The target was fructoselysine 6-kinase from Deinococcaceae.

Target sequence: MRRLLGIGDNTADIYVSHGTMYPGGNAVNVAVLSARLGHAASYVGCVGDDAAGNMILQALRLEGVDLSRCRQVAGTTSWSRIEHRERDRFFVGSSAGVQGQWTLTEDDLSFAAEHRIVHTSIYSDLDAELPRLRQAAATLSYDFSSEWTEAHLERVASFVDVAFLSCDLPEAGCLELAADVARRGTPLVVVTRGAAGSLALHGEAVYRHGTEPANVVDTLGAGDALIAGFLNAWAEHADVAAALAAGARYAAQNCSTFGAFGHGVPLEVLRV

Starting minibinder sequence: SQREEDRGNLEFAQEFAQILIRRQERLIAEGIDPPEAAARKKRVEDLIEKVEKAFDDGDDKAFEAAFDEFMDAMLRN

The predicted pose of the binder on its target:
């Protein structure tokens, strides 16, 4: 059985002030970061036939991620405009590109069933497919990020086995959010709190972990590294405290590089 | 506001264009296929001028279209 399928979004993260773009996207990042931990990982989604799409496919190929069901179609790959200030990143604009130009097939669901964990996100445009993904997946993981709404939680939470959310409220507010998501049907809820660390709610048990020491260069992808570290440790031993610690360590490690997993392409070499 | 968002996208596009323009200027100065480098420089200049004009005109739809055309051209393989 394979370990993790990232299914959904990809993007070119464009750091114009650095003159570089990097491969990215929540589903892509979690798949690559799982492969770096030594696990069999796959990515399913859709890229364009442009420089950004070729960059993403090449990076995934070099990282050993299975691309056998990833599509490449005519058009522009999704991109995100990144401003990087004070060692943190700011998401200031984007284009979906060809992200919506593929459909989930029965063969994709059969492929998903070969994986211990299937991971997707609010960015992946797959919410309508979650009932089918839940039936196929041994474990369905979903990243709500910081973009969730009450209506979105209502639509999604009941299909999800592990939910990740970002929340900058005081701890009591983050615990209330986790409890709300759990009441909506998610058995394991992980809330990341930036510099305040992370917490998880599993049944009635609450787990907490602080941040780990890091040489912070770029925070882009740190949340995705926490997800990959958490999910893969959870898959080994089903130990939430250990999974939070593994996630926190991997997030800290990821902060020491630009982009989520490197493979930058200089903007100046693009052909017009 | 929409205007503030468009200004952010304009500044992004201007910086992106300058990266490409400076590359072509270096190729010209080094004698590396100067006619092709000059043609690429001109194409980038024309695209960014269209974005700038659409922004100055205050037409949100025209700006979006010009900005999308600019980004598509920059990322084309």
């Amino acid at each position: 059985m394979r370990r993790l399928l990232g299914i959904g979004d990809n993007t070119a993260d464009i750091y114009v002030s650095h003159g570089t773009m990097y491969p990215g996207g929540n589903a892509v990042n979690v798949a690559v970061l799982s492969a770096r931990l030594g696990h069999a990982a796959s990515y399913v989604g859709c890229v364009g036939d442009d420089a950004a799409g070729n960059m993403i496919l090449q990076a995934l190929r070099l990282e050993g991620v299975d691309l056998s069901r990833c599509r490449q179609v005519a058009g522009t790959t999704s991109w995100s405009r990144i401003e990087h200030r004070e060692r943190d990143r700011f998401f200031v604009g984007s284009s979906a590109g060809v992200q919506g130009q593929w459909t989930l097939t029965e063969d994709d669901l059969s492929f998903a069933a070969e994986h211990r964990i299937v991971h997707t996100s609010i960015y992946s445009d797959l919410d309508a497919e979650l009932p089918r993904l839940r039936q196929a997946a041994a474990t369905l993981s979903y990243d709500f990020s910081s973009e969730w709404t009450e209506a979105h939680l209502e639509r999604v939470a009941s299909f999800v086995d592990v939910a990740f959310l970002s929340c900058d409220l005081p701890e009591a507010g983050c615990l209330e959010l986790a409890a709300d998501v759990a009441r909506r049907g998610t058995p394991l809820v992980v809330v990341t709190r930036g510099a305040a660390g992370s917490l998880a709610l599993h049944g009635e048990a609450v787990y907490r972990h602080g941040t780990e020491p890091a040489n912070v260069v770029d925070t882009l992808g740190a949340g995705d590294a926490l997800i990959a570290g958490f999910l893969n440790a959870w898959a080994e031993h089903a130990d939430v405290a250990a999974a939070l610690a593994a996630g926190a360590r991997y997030a800290a490690q990821n902060c020491s590089t630009f982009g989520a997993f490197g493979h930058g392409v200089p903007l100046e070499v693009l052909r017009v | 506001s929409q205007r503030e968002e468009d200004r952010g996208n304009l500044e992004f596009a201007q910086e992106f264009a300058q990266i490409l323009i400076r590359r072509q200027e270096r190729l010209i100065a080094e004698g590396i296929d100067p006619p092709e480098a000059a043609a690429r420089k001109k194409r980038v200049e024309d695209l960014i001028e269209k974005v700038e004009k659409a922004f100055d005109d205050g037409d949100d739809k025209a700006f979006e279209a010009a900005f999308d055309e600019f980004m598509d051209a920059m990322l084309r393989n």

Every structure and outcome here was predicted by computer, and none was measured at the bench.

## Variant 1: L20→I

The substitution L20→I, in the binder's first helix, ranked higher than the starting design. L20 had rested against target E268, in a short helix near the end of the target chain. I20 kept that contact and also reached V272, the last residue of that chain. Binder R40, in the second helix, settled against V272 as well.

Leucine and isoleucine are the same size, but isoleucine branches closer to the backbone, so the gain probably reflected a better fit in shape. I20 was carried forward.

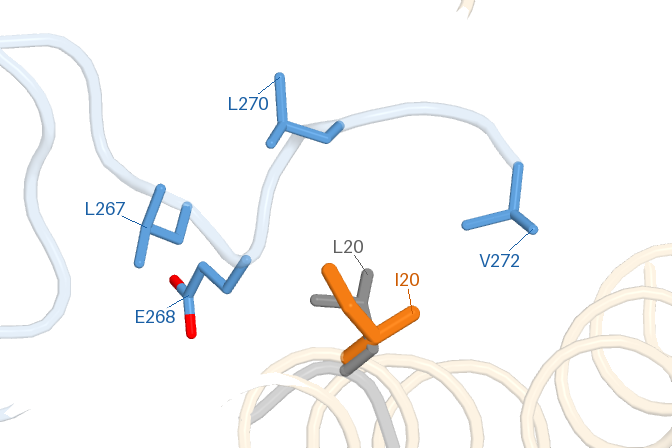
L20→I, with the old side chain in gray, the new one in orange, and target L267, E268, L270 and V272 in blue. Here and below, any dashes link polar atoms that lie close in one sampled model; the text counts only contacts that most of the models share.

## Variant 2: F16→M

F16→M, one turn earlier in the same helix, was predicted to diminish binding greatly relative to the best design so far. The F16 ring had lain on a hydrophobic patch formed by target I14, V16, L267 and L270, where the two ends of the target sequence meet. With methionine, the binder could not be placed reliably on the target, so there were no new contacts to inspect. Methionine is also hydrophobic, but its thin, flexible chain may have been a poor substitute for a broad, rigid ring. F16 stayed.

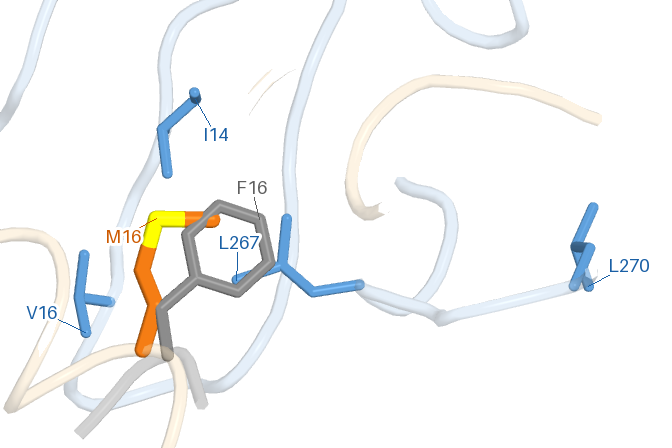
F16→M beside target I14, V16, L267 and L270.

## Variant 3: L75→F

With L75→F, at the end of the binder's third helix, the design ranked higher. L75 had touched target W79 and formed a main-chain hydrogen bond with the backbone of target A51. F75 preserved both and extended to target I14, M21, D50, A52 and L270. Nearby, binder N77 gained hydrogen bonds to the backbone of target D49 and A51.

The larger ring appeared to fill a mostly hydrophobic hollow that leucine had left partly empty, which may also have steadied the binder's tail. The best design so far now carried I20 and F75.

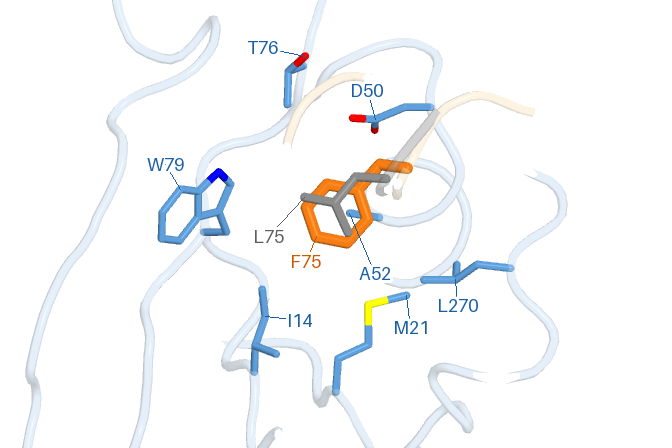
L75→F among target I14, M21, D50, A52, W79 and L270.

## Variant 4: N9→F, R26→V and F75→V

This variant combined N9→F and R26→V in the first helix with F75→V in the third, and it ranked far lower. Binder N9 had made a hydrogen bond to target R81, binder R26 had formed a salt bridge with target E268, and F75 had occupied the hollow beside target W79.

No dependable arrangement of the complex emerged. The new side chains at 9 and 26 could not have supplied those polar bonds, and valine is much smaller than phenylalanine at 75. Any of these might have mattered, and their effects could not be separated. None was kept.

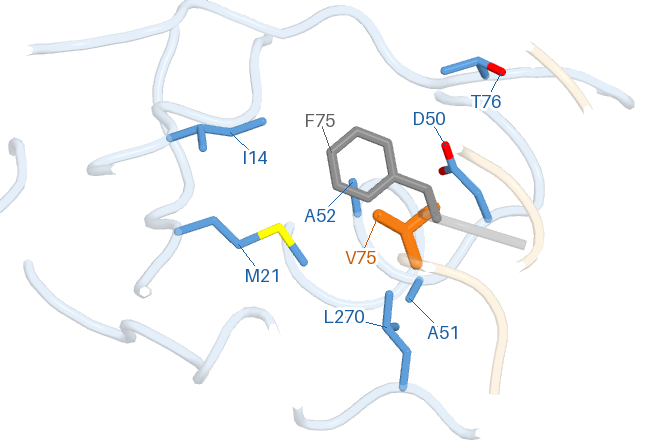
F75→V with target I14, M21, D50, A51, A52, T76 and L270.

## Variant 5: F16→Y

A large drop in predicted binding followed F16→Y. Phenylalanine had sat against target I14, V16, L267 and L270, whereas the tyrosine variant's position on the target was uncertain. Tyrosine keeps the ring and adds only a hydroxyl, so being aromatic was not enough. The hydroxyl may have lacked room, or it may have been shut away from water without a hydrogen-bond partner. The substitution was discarded.

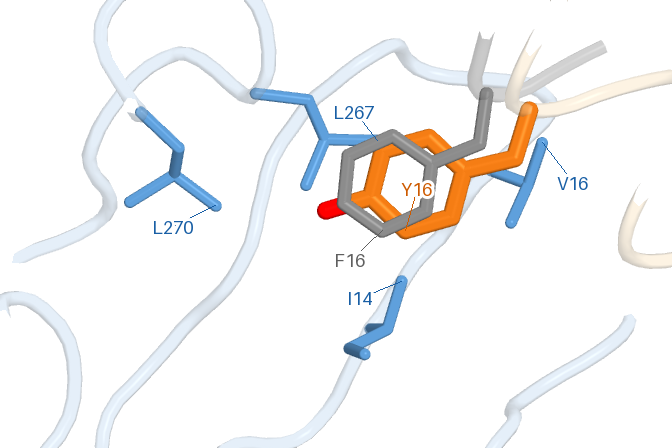
F16→Y next to target I14, V16, L267 and L270.

## Variant 6: F16→K

F16→K ranked far below the best design so far. It gave no trustworthy complex to compare with the ring's hydrophobic contacts. Lysine is flexible and ends in a positive charge, which is costly to bury among leucine, isoleucine and valine side chains. Together with methionine and tyrosine, it suggested that this site favored a side chain both ring-shaped and nonpolar. F16 was again retained.

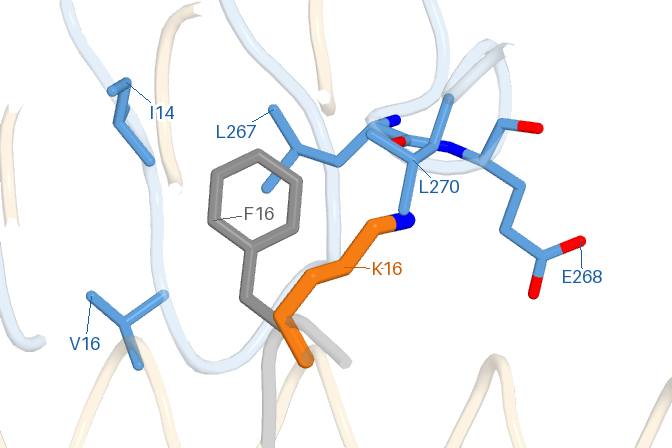
F16→K with target I14, V16, L267, E268 and L270.

## Variant 7: E15→M

The first-helix substitution E15→M ranked lower. E15 had leaned on target V16, and M15 touched both V16 and its neighbor S17. The contacts therefore did not explain the decline. One possibility is that this position lay partly in water, where glutamate is more comfortable than methionine. Touching more of the target did not guarantee a better design, and E15 stayed.

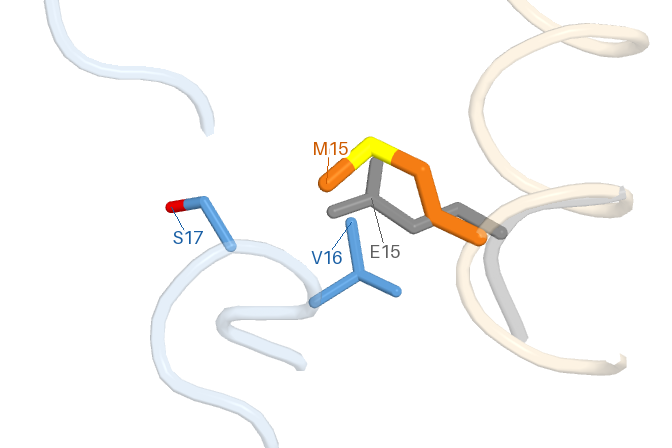
E15→M beside target V16 and S17.

## Variant 8: M74→I

M74→I, in the third helix, was predicted to diminish binding sharply. M74 had contacted target V272, while I74 met target L270 instead. Binder R43 gained a contact with V272, but binder R40 lost its hydrogen bond to the backbone of target R271, and binder N77 lost its bond to the backbone of target A51.

Isoleucine is shorter than methionine and bulkier near the main chain. It may have shifted the fit around the target's tail enough to disturb those bonds. M74 was kept.

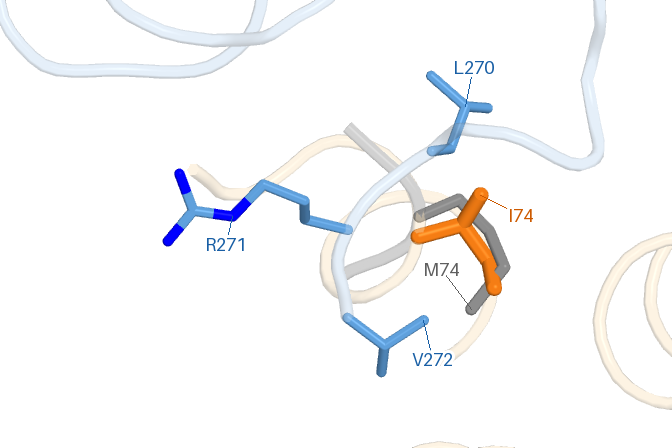
M74→I near target L270, R271 and V272.

## Variant 9: I19→V

The variant carrying I19→V, in the first helix, ranked far lower. I19 had nestled against target L267 and E268, and with valine the prediction did not settle on a credible complex. Valine retains the branching of isoleucine and is just one carbon smaller. That extra reach was probably important for meeting the target's short helix, so I19 remained.

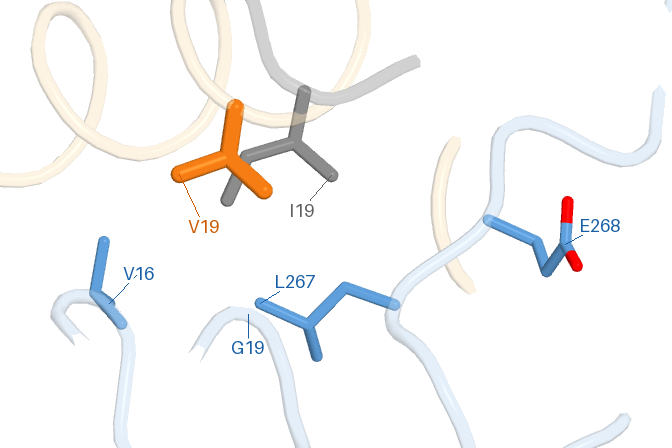
I19→V with target V16, G19, L267 and E268.

## Variant 10: R40→Y

Predicted binding fell steeply with R40→Y, in the second helix. R40 had lain along target R271 and V272 and hydrogen-bonded to the R271 backbone. Y40 touched target L270, R271 and V272 and bonded to the backbone of each, while binder R23 gained a contact with target V269.

Elsewhere, however, binder N77 lost its contact with target D50 and its hydrogen bonds to the backbone of D49 and A51. Accommodating the ring may have pulled the binder's tail away from that part of the target, a cost invisible at the substituted residue itself. R40 was retained.

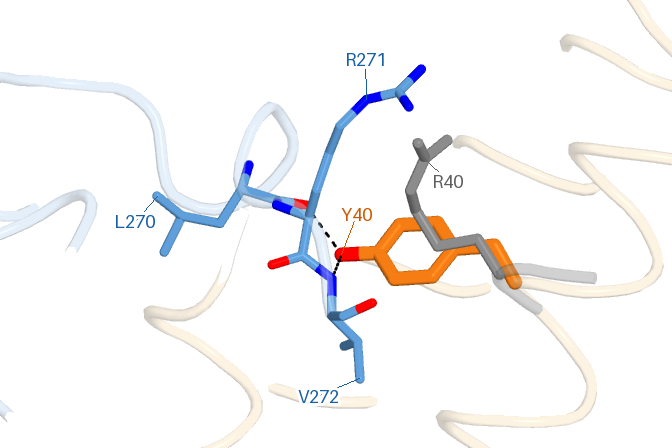
R40→Y alongside target L270, R271 and V272.

## Variant 11: D72→N, M74→F and F75→K

Made together in the third helix, D72→N, M74→F and F75→K ranked far lower. D72 had hydrogen-bonded to target T76, M74 had touched target V272, and F75 had filled the hollow lined by target I14, M21 and W79. The variant's placement was too uncertain for its contacts to be read.

A charged lysine in that hollow was a plausible cause, but the ring at 74 or the lost charge at 72 could also have contributed. All three substitutions were dropped.

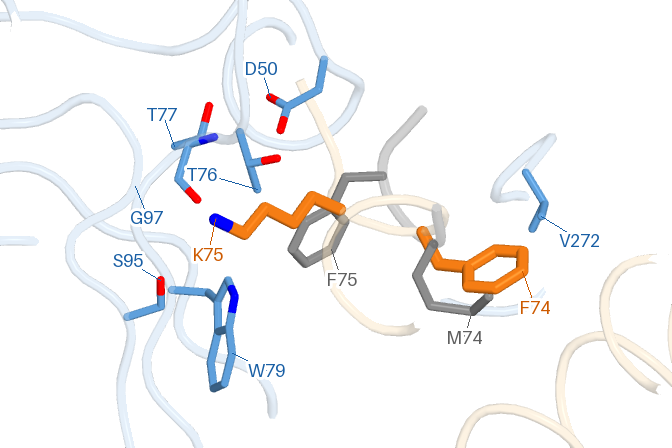
F75→K and M74→F, with the variant superimposed on the earlier design's pose, near target D50, T76, W79 and V272.

## Variant 12: I19→T

I19→T was predicted to diminish binding substantially. In place of isoleucine's fit against target L267 and E268, there was no reliable model of the interface. Threonine is shaped like valine but carries a hydroxyl. Because nonpolar valine had also fared badly, the simplest inference was that both were too short, whatever additional cost the polarity brought. I19 stayed.

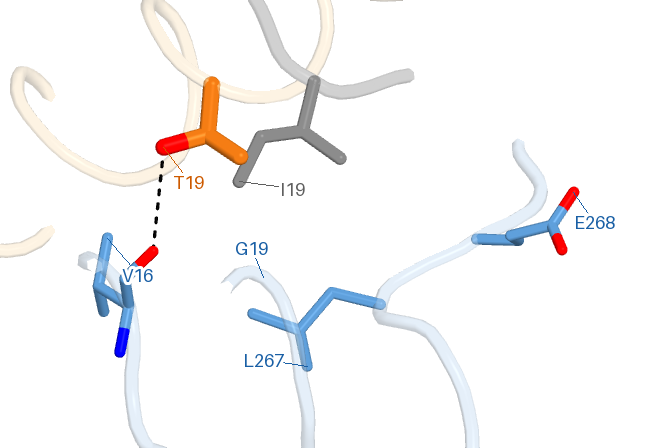
I19→T beside target V16, G19, L267 and E268.

## Variant 13: R23→Y, D60→S and D72→E

R23→Y in the first helix, together with D60→S and D72→E in the third, was predicted to boost binding. R23 had touched target E268 and formed a salt bridge with it. Y23 gave up the salt bridge but lay across both E268 and V269. Position 60 had no consistent contact with the target before or after. D72 had hydrogen-bonded to target T76, which E72 only grazed. Binder I19 also gained a contact with target V16.

Broader coverage of the target's short helix by the tyrosine ring was a reasonable explanation, but no variant tested it alone. All three substitutions joined I20 and F75 in the best design so far.

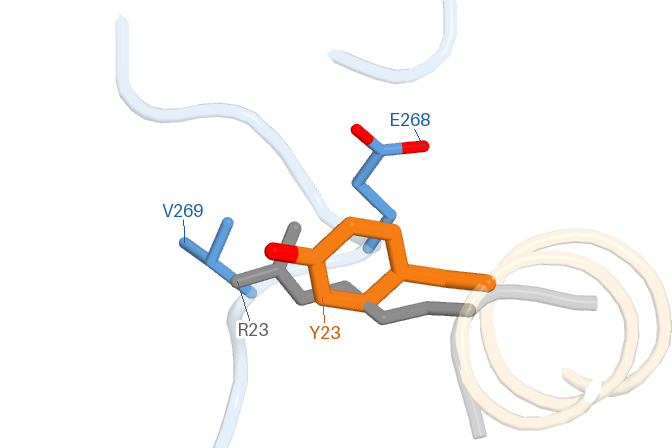
R23→Y with target E268 and V269.

## Variant 14: R40→K, F67→Y and A73→L

Combining R40→K in the second helix with F67→Y and A73→L in the third gave a variant that ranked far lower. K40 still touched target R271 and V272, but its hydrogen bond went to the backbone of L270 rather than R271. The close approach of like charges between binder R40 and target R271 was gone. Y67 contacted target W79 as F67 had, and L73, like A73, only brushed target V272.

These modest differences did not account for so large a drop, and no single substitution could be blamed. None was carried forward.

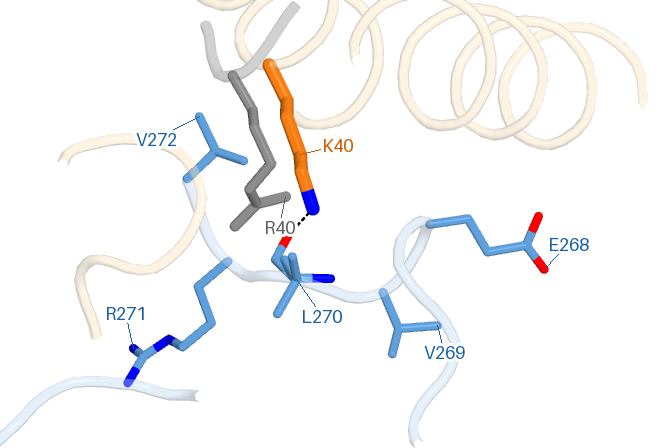
R40→K near target E268, V269, L270, R271 and V272.

## Variant 15: F16→L, I20→A and F75→L

F16→L and I20→A in the first helix, with F75→L in the third, greatly diminished predicted binding. In the best design so far, F16 met target L267 and L270, I20 met target V272, and F75 sat in its hollow. The variant found no convincing position on the target.

Each substitution stayed nonpolar but removed bulk, so the combined loss of packing was a likely cause. Leucine at 75 had already ranked below phenylalanine, although it had supported an interface in the earliest designs. The variant was set aside.

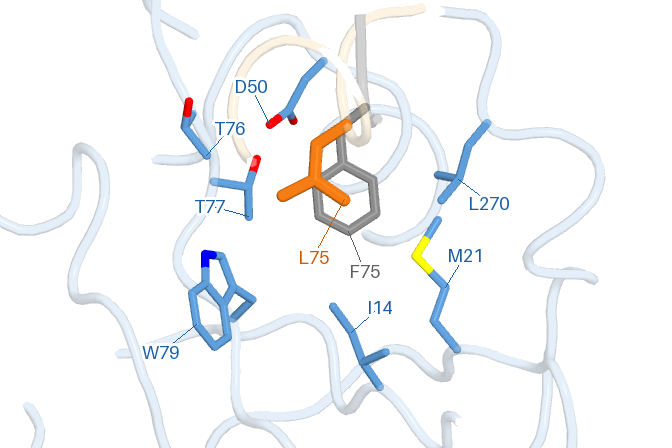
F75→L among target I14, M21, D50, W79 and L270.

## Variant 16: I20→V

With I20→V, the design ranked lower. I20 had pressed against target V272, whereas V20 only skimmed target L267, E268, L270 and V272. Leucine had offered the same size as isoleucine and valine the same branching, yet both ranked below it. This suggested that the site favored the two features together, and I20 was kept.

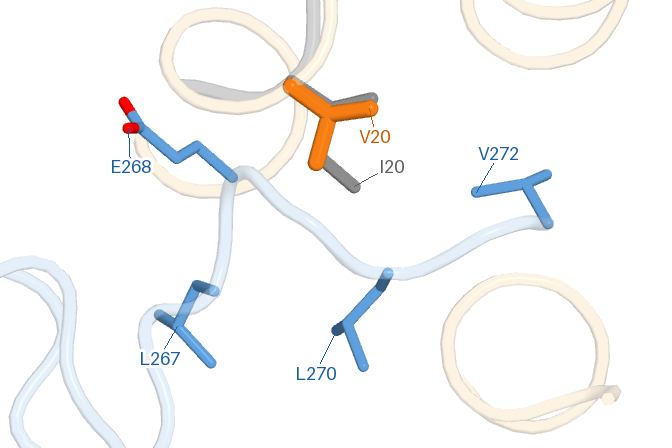
I20→V beside target L267, E268, L270 and V272.

## The final design

The best design overall was variant 13, which carried L20→I, R23→Y, D60→S, D72→E and L75→F. It ranked far higher than the starting design, and its interface was predicted with confidence.

Final sequence: SQREEDRGNLEFAQEFAQIIIRYQERLIAEGIDPPEAAARKKRVEDLIEKVEKAFDDGDSKAFEAAFDEFMEAMFRN

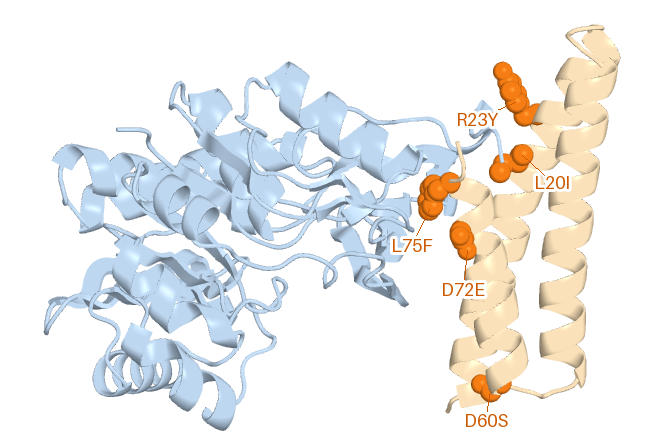
The whole final complex, with the target in pale blue, the binder in pale orange, and side chains that differ from the start as orange spheres.

## What this target wants from a binder

The predictions favored closely fitted hydrophobic side chains over the surface around target I14, V16, W79 and the stretch from L267 to V272. Single substitutions gave the clearest evidence. They pointed to phenylalanine at binder position 75 for the hollow beside target W79, and phenylalanine at 16 against target L267 and L270. They also favored isoleucine at 19 and 20 and methionine at 74 along the end of the target chain. Binder F12, V44, F67 and M71 added further packing but were never varied alone, and Y23 was favored only as part of a group.

Polar contacts surrounded this core. The best-ranked design kept binder E15 against target V16, N9 bonded to target R81, and R26 paired with target E268. Binder R40 and R43 held the backbone of the target's tail, while N77 held that of target D49 and A51.

The predictions argued against flexible, hydroxyl-bearing or charged replacements at binder position 16, and against smaller side chains at 19, 20 and 75. They also disfavored methionine at 15, isoleucine at 74 and tyrosine at 40. Added contact was favored at 75, where the surrounding hydrogen bonds survived, and disfavored at 40, where it came at the expense of bonds elsewhere.